Researcher: The target is a DUF2442 domain-containing protein from Eubacteriales.

Target sequence: MYIIDDVAYAEDSRPALRVCGVRPLPNHRLWVRFNDGNAKEVDFTPILNDPAFIPLQDEKVFSRAYLDFNTVVWDDGKIDISPDWLYKNGVTVDSVMPA

Starting nanobody, numbered sequentially along the chain: QVQLVESGGSLVQPGGSLRLSCAASGRTSSIYAMGWFRQAPGKEREFVAAIKRNRVRPNYADSAKGRFTLSRDNTKNTVYLQMNSLKPDDTAVYYCAASVIGGIITDPNSYSYWGQGTQVTVSS

Modeller: All structures and binding effects here are computed, not measured.

Researcher: The first step swaps S29R, K52T and V100A. The binder's Lys52, in CDR2, lies against target Asp80 and forms a salt bridge with it. Ser29 in CDR1 has no steady contact, and Val100 in CDR3 only grazes target Ser82.

Modeller: The modelled interaction gets weaker. Arg29 and Ala100 add nothing at the interface, and Thr52 hardly reaches Asp80. The lost salt bridge is the likeliest cause, though three swaps came together.

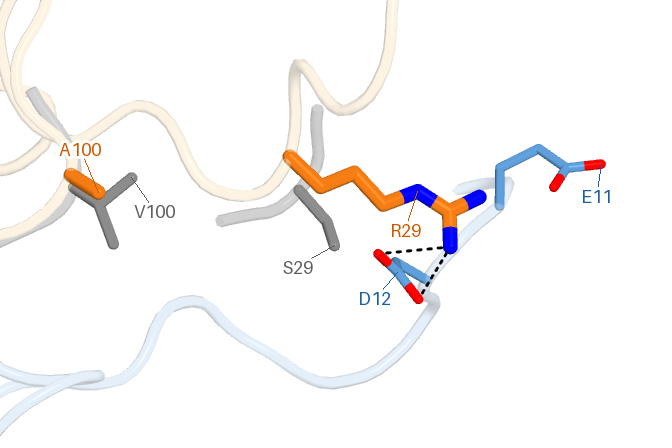
S29R and V100A near target Glu11 and Asp12, with old side chains gray, new ones orange and target residues blue. These views use one predicted model apiece and draw its polar contacts as dashes; the discussion ignores those that don't recur across predictions.

Researcher: From the start again, what about S29D, Y32H and K52R? Binder Tyr32, in CDR1, hydrogen-bonds to target Asp80 and rests against it, Ser82 and Pro83.

Modeller: These make the modelled interaction stronger and become the baseline. Arg52 keeps the salt bridge and adds hydrogen bonds to the backbone of target Gly77 and Lys78. His32 still bonds to Asp80, while Asp29 just brushes target Asp84. Binder Ile104 also settles against target Ala52 and Pro55. Arginine's several hydrogen-bond donors plausibly help, but no swap is isolated.

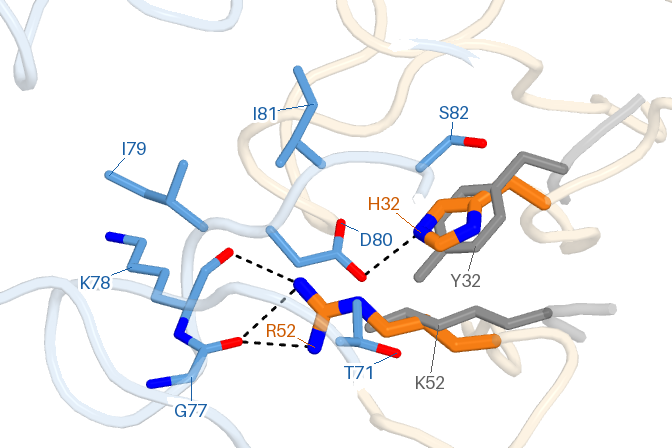
Y32H and K52R beside target Thr71 and Gly77 through Ser82.

Researcher: Next is S110F, in CDR3. Binder Ser110 skims target Ala52.

Modeller: The modelled interaction gets much weaker. The ring gains no real contact, binder Ile104 loses its hold on Ala52, and binder Ile105 loses a backbone hydrogen bond to target Lys78. The bulk probably unseats the loop.

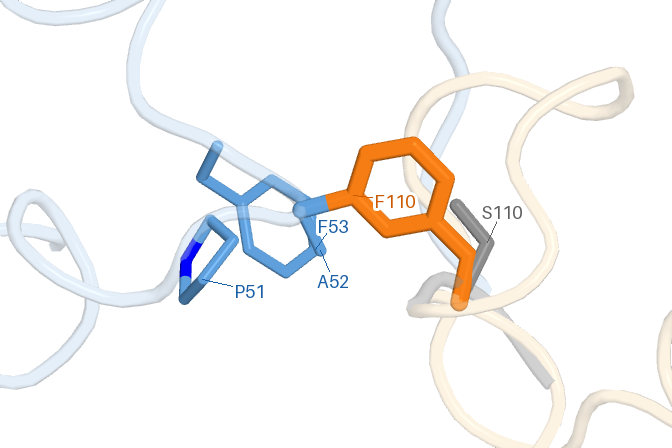
S110F beside target Pro51, Ala52 and Phe53.

Researcher: And I104K together with S110F? Binder Ile104 has a backbone hydrogen bond to target Ala52 and nestles against it, Pro55 and Ile79.

Modeller: The modelled interaction is far weaker, with no reliable binding position. A charge should suit that nonpolar patch poorly, but S110F is already costly alone, so the lysine's share is unknown.

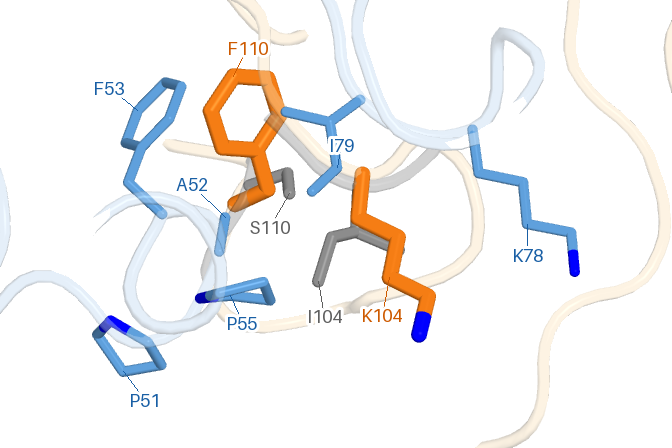
I104K and S110F with target Pro51, Ala52, Pro55 and Ile79.

Researcher: What about R52N, I101M and G102K? Binder Arg52 holds target Asp80. In CDR3, Ile101 sits against target Phe53 and Trp85 and bonds backbone to backbone with Ser82, while Gly102 lightly touches target Ala52, Phe53 and Asp80.

Modeller: The modelled interaction weakens, and the nanobody docks differently. Asn52 hydrogen-bonds to target Asp50, Lys102 bonds to target Asn49 and the Pro46 backbone, and Met101 has no steady partner. These contacts apparently cannot replace the original ones.

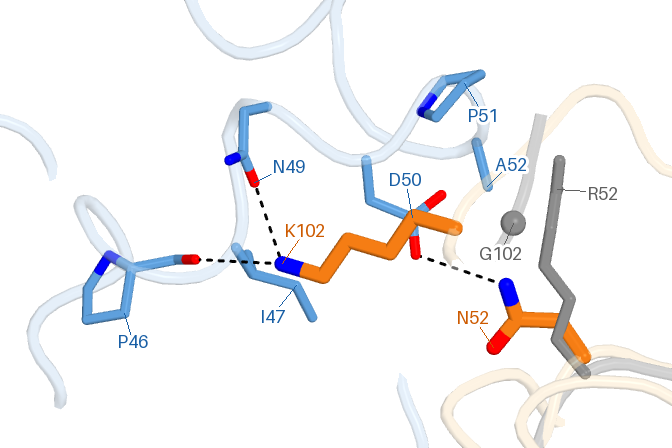
R52N and G102K near target Pro46, Asn49 and Asp50, with the old binder laid onto the new pose.

Researcher: Suppose the swaps are I101Y and G102R, at those same CDR3 positions facing target Phe53.

Modeller: That leaves a much weaker modelled interaction and no trustworthy placement. Two large side chains may crowd a stretch that runs close to the target, though either could be responsible.

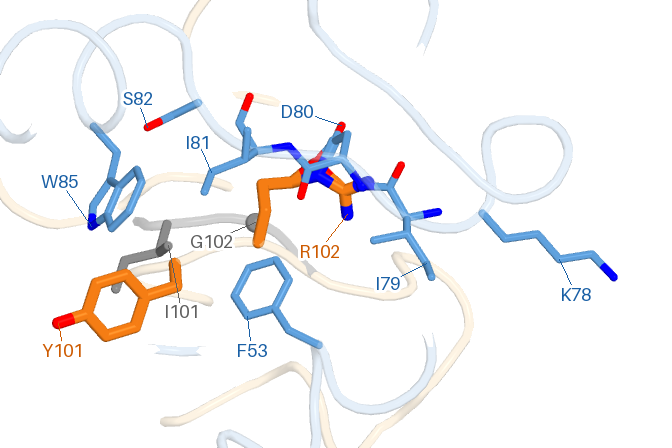
I101Y and G102R with target Phe53, Asp80, Ser82 and Trp85.

Researcher: In CDR2, how do N54R and R55K fare? Binder Asn54 grazes target Phe69 and Thr71. Arg55 leans on Phe69 and holds target Asp68 through a salt bridge and a hydrogen bond to its backbone.

Modeller: The modelled interaction gets weaker. Lys55 keeps the salt bridge and ring contact but drops the backbone bond, while Arg54 bonds to the backbone of target Leu17. That trade does not clearly explain the loss.

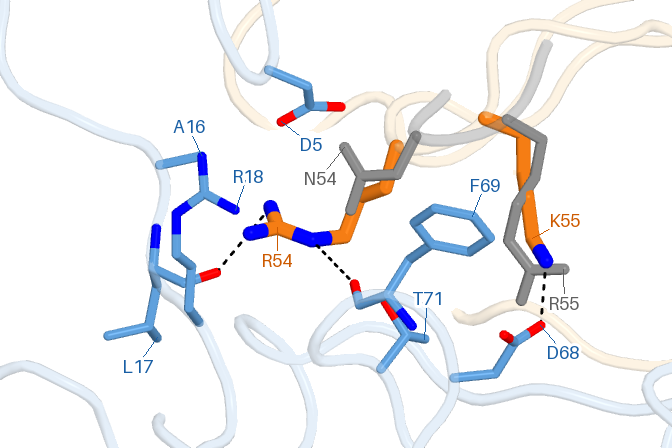
N54R and R55K with target Leu17, Asp68, Phe69 and Thr71.

Researcher: Then V100T with S110K. These binder residues sit at the fringe, by target Ser82 and Ala52 respectively.

Modeller: The modelled interaction weakens sharply. Thr100 stays peripheral. Lys110 forms a salt bridge with target Asp80, but binder Arg52 loses its bonds to target Gly77 and Lys78. The lysine may compete with Arg52, so an added salt bridge need not be a gain.

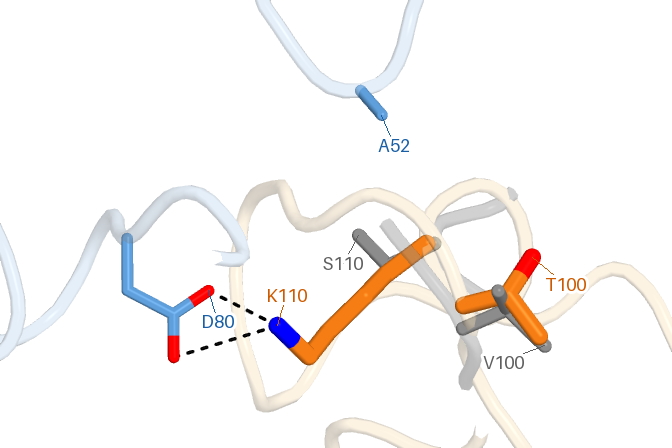
S110K and V100T with target Ala52 and Asp80.

Researcher: What happens with G102A, G103A and S110A? Binder Gly103 bonds backbone to backbone with target Asp80; the other two make only glancing contacts.

Modeller: A far weaker modelled interaction results, and the binder shifts. Ala103 keeps its bond, Ala102 meets target Phe53, and Ala110 meets target Ala52, but binder Ile104 loses its backbone bond to Ala52. Even methyl groups may be too much here, or the loop may need backbone angles that glycine adopts most easily.

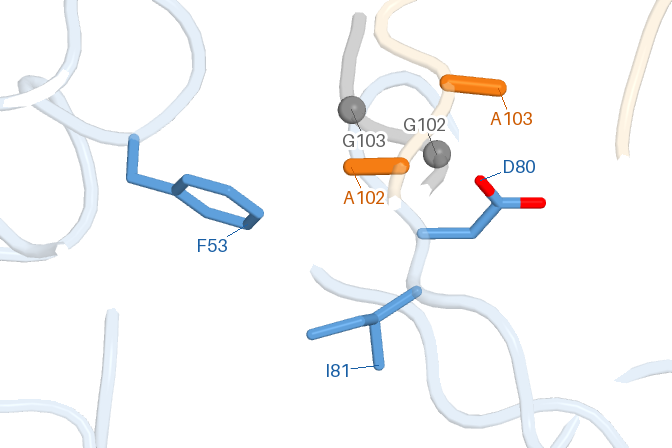
G102A and G103A with target Phe53, Asp80 and Ile81, with the old binder laid onto the new pose.

Researcher: Now D107L, in CDR3. Binder Asp107 only brushes target Pro51.

Modeller: The modelled interaction gets stronger, and this is the new baseline. Leu107 rests against Pro51. A proline ring offers nonpolar surface and no partner for a charge, which probably explains why leucine suits it better.

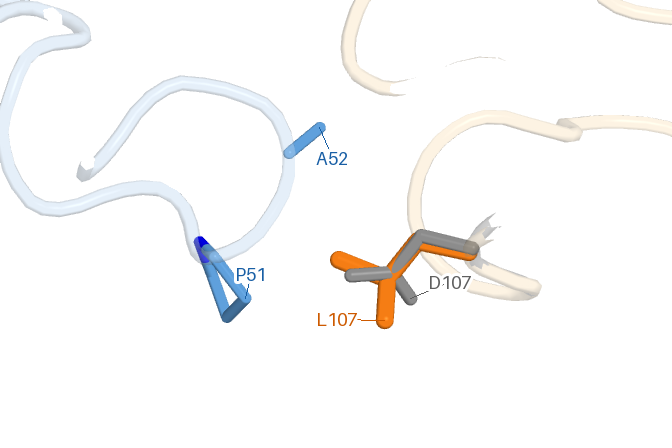
D107L beside target Pro51 and Ala52.

Researcher: How about R55P and S110D? Binder Arg55 pairs with target Asp68 and lies on Phe69, and Ser110 skims target Ala52.

Modeller: The modelled interaction becomes much weaker, with no dependable docking. Proline could distort CDR2, and aspartate could be repelled by target Asp80, but the two effects cannot be separated.

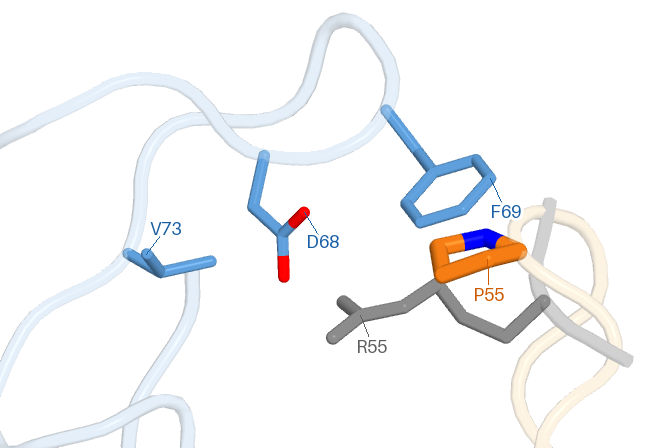
R55P with target Asp68, Phe69 and Val73, with the variant laid onto the earlier design's pose.

Researcher: What does V100D do? Binder Val100 makes only slight contact with target Ser82.

Modeller: The modelled interaction is essentially unchanged, so the baseline stays. Asp100 is just as peripheral. That tolerance suggests the earlier losses with Ala100 and Thr100 came from the accompanying swaps.

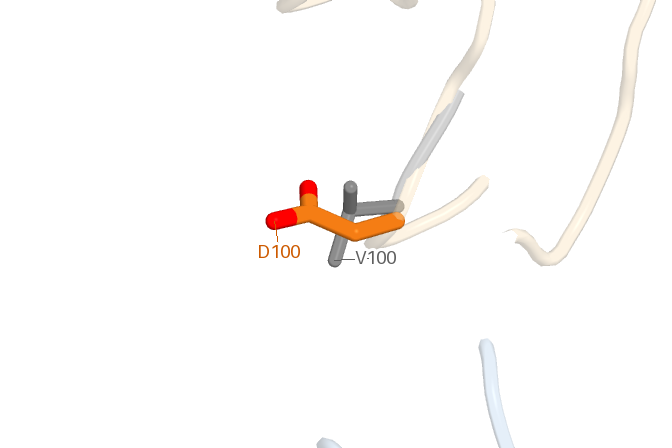
V100D, with no target residue close enough to be drawn.

Researcher: In CDR1, take H32T. Binder His32 hydrogen-bonds to target Asp80 and lies against it and Ser82.

Modeller: With that swap the modelled interaction gets weaker. Thr32 keeps the Ser82 contact but loses Asp80, and an extra bond from binder Gly103 to Asp80 does not make up for it. Threonine is probably too short to reach where both histidine and tyrosine do.

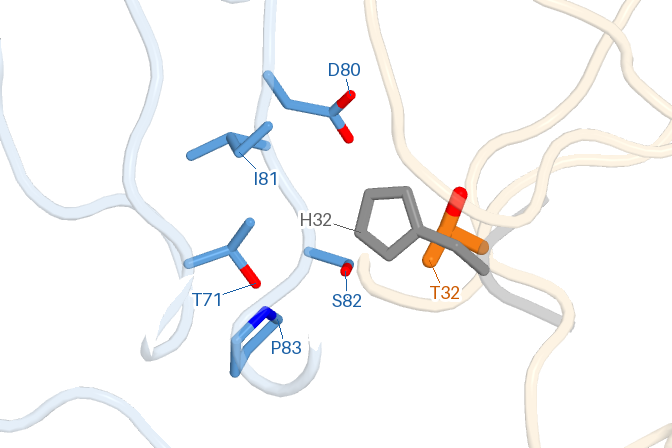
H32T with target Asp80, Ser82 and Pro83.

Researcher: And R52Y with I101L? Binder Arg52 engages target Asp80, Gly77 and Lys78, and Ile101 sits against target Phe53 and Trp85.

Modeller: The modelled interaction is much weaker. Leu101 keeps its predecessor's contacts and adds target Ile81. Tyr52 hydrogen-bonds to Asp80 but loses the salt bridge and both backbone bonds. The missing charge is the likelier cause, consistent with the threonine and asparagine variants.

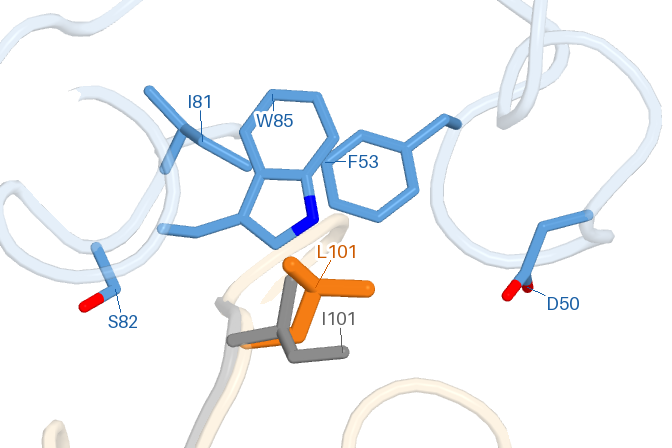
I101L with target Phe53, Ile81, Ser82 and Trp85.

Researcher: Next come R55K, G103S and L107H. Binder Arg55 contacts target Asp68 and Phe69, Gly103 bonds to Asp80, and Leu107 covers Pro51.

Modeller: Together they weaken the modelled interaction greatly. Lys55 keeps both contacts, and Ser103 keeps its bond while pressing on target Phe53, but His107 hardly touches Pro51. Binder Ile104 and Ile105 lose their backbone bonds to the target. A side chain at 103 may displace the loop, compounding the lost proline contact.

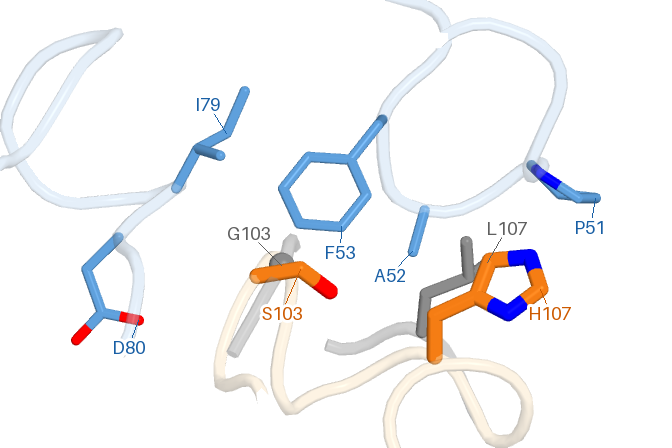
G103S and L107H with target Pro51, Phe53 and Asp80.

Researcher: What about G103N and L107G, at those same binder positions facing target Asp80 and Pro51?

Modeller: The modelled interaction gets far weaker, and the binder shifts. Asn103 retains the Asp80 backbone bond, but binder Ile104 loses its bond to target Ala52, as it does with alanine or serine at 103. Gly107 and binder Asn109 both leave Pro51. Either swap could contribute.

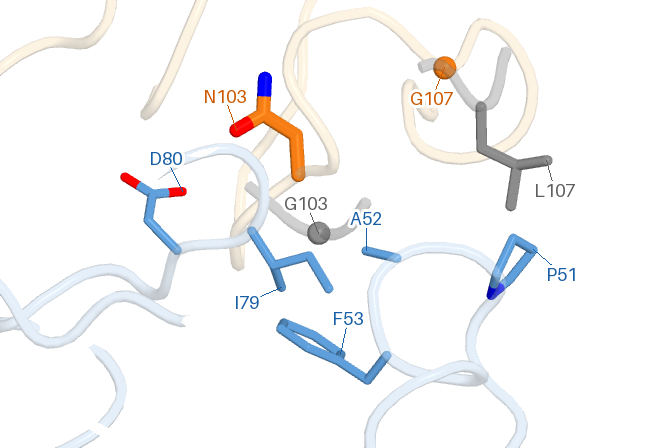
G103N and L107G with target Pro51, Ala52 and Asp80.

Researcher: Consider I104P with S110A. Binder Ile104 bonds to the backbone of target Ala52 and touches it, Pro55 and Ile79, while Ser110 grazes Ala52.

Modeller: The modelled interaction ends up weaker. Pro104 still touches Ala52 and Ile79 but loses Pro55 and the hydrogen bond, and binder Leu107 comes off target Pro51. Ala110 remains marginal. Proline has no backbone NH to donate, which may explain the lost bond.

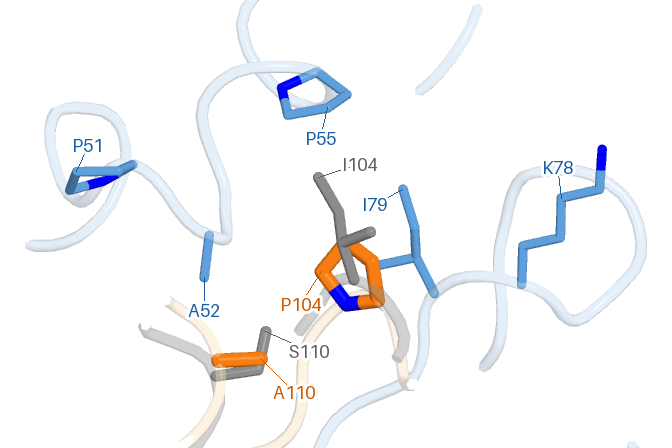
I104P and S110A with target Pro51, Ala52, Pro55 and Ile79.

Researcher: How do R55S and I101V fare? Binder Arg55 has its salt bridge with target Asp68 and lies on Phe69, and Ile101 meets target Phe53, Trp85 and Ser82.

Modeller: The modelled interaction gets stronger, and both swaps join the baseline. Val101 preserves all those contacts. Ser55 stays on Phe69, now joined by binder Val56. It gives up Asp68, but binder Arg52 takes over that salt bridge. A small residue at 55 may let CDR2 settle closer, though neither swap is tested alone.

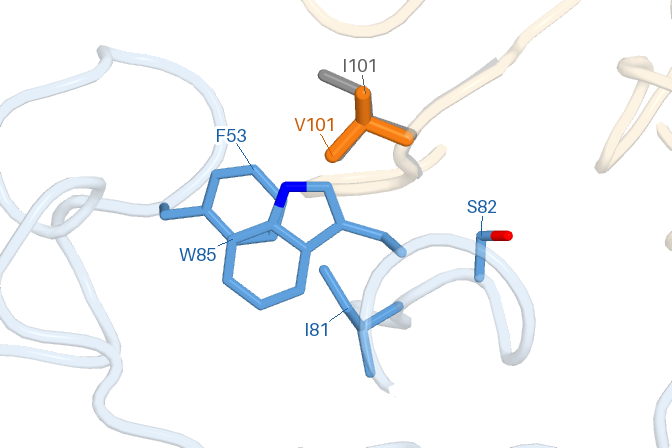
I101V with target Phe53, Ile81, Ser82 and Trp85.

Researcher: And R57K with G103S? Binder Arg57, in CDR2, rests on target Phe69, and the Gly103 backbone makes two hydrogen bonds to target Asp80.

Modeller: The modelled interaction gets much weaker, and no convincing docked position emerges. Every replacement of Gly103 accompanies a large loss, which points to the serine, although that position never changes alone.

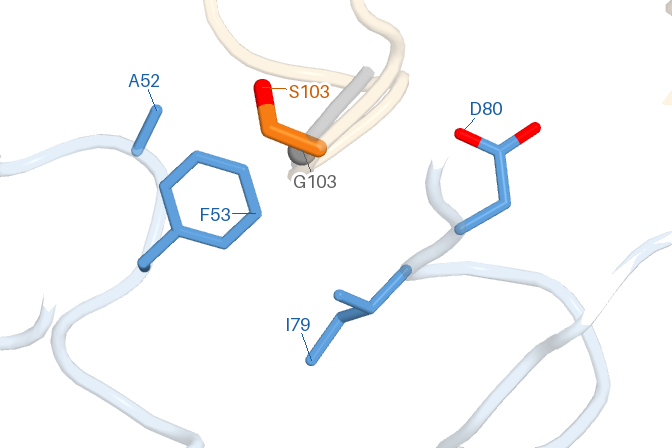
G103S with target Ala52, Phe53, Ile79 and Asp80.

Researcher: Which design comes out best overall?

Modeller: The baseline carrying S29D, Y32H, K52R, R55S, I101V and D107L. Its modelled interaction is far stronger than the starting nanobody's, and its interface is confidently predicted.

Final sequence: QVQLVESGGSLVQPGGSLRLSCAASGRTDSIHAMGWFRQAPGKEREFVAAIRRNSVRPNYADSAKGRFTLSRDNTKNTVYLQMNSLKPDDTAVYYCAASVVGGIITLPNSYSYWGQGTQVTVSS

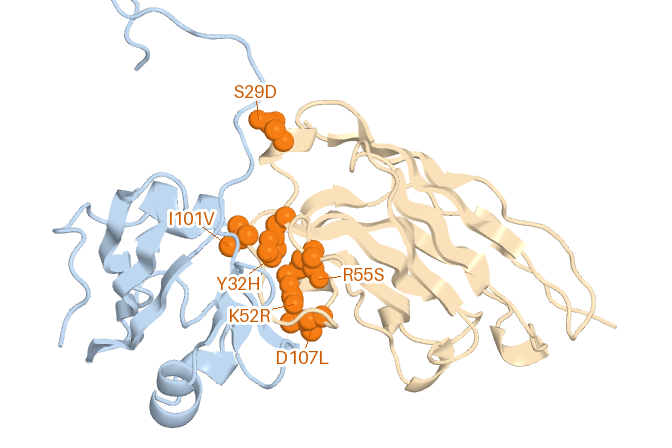
The whole final complex, with the target pale blue, the binder pale orange and side chains that differ from the start as orange spheres.

Researcher: So what does this target want from a binder?

Modeller: The predictions favor a binder centered on target Asp80. Arginine at binder position 52 pairs with both Asp80 and Asp68, and position 32 needs a hydrogen-bonding side chain long enough to reach Asp80, such as histidine. In CDR3, the backbone at 101, 103, 104 and 105 bonds to target Ser82, Asp80, Ala52 and Lys78 respectively.

Around that core, they favor aliphatic side chains: valine or isoleucine at 101 against target Phe53 and Trp85, isoleucine at 104 against target Ala52 and Pro55, and leucine at 107 on target Pro51. Binder residues 55 to 57 cover target Phe69, with serine acceptable at 55, and position 100 looks tolerant.

They disfavor removing the charge at binder position 52, shortening 32, or putting proline at 55 or 104. They also argue for keeping Gly102, Gly103 and Ser110, where replacements consistently accompany a weaker modelled interaction, though only phenylalanine at 110 shows this in isolation.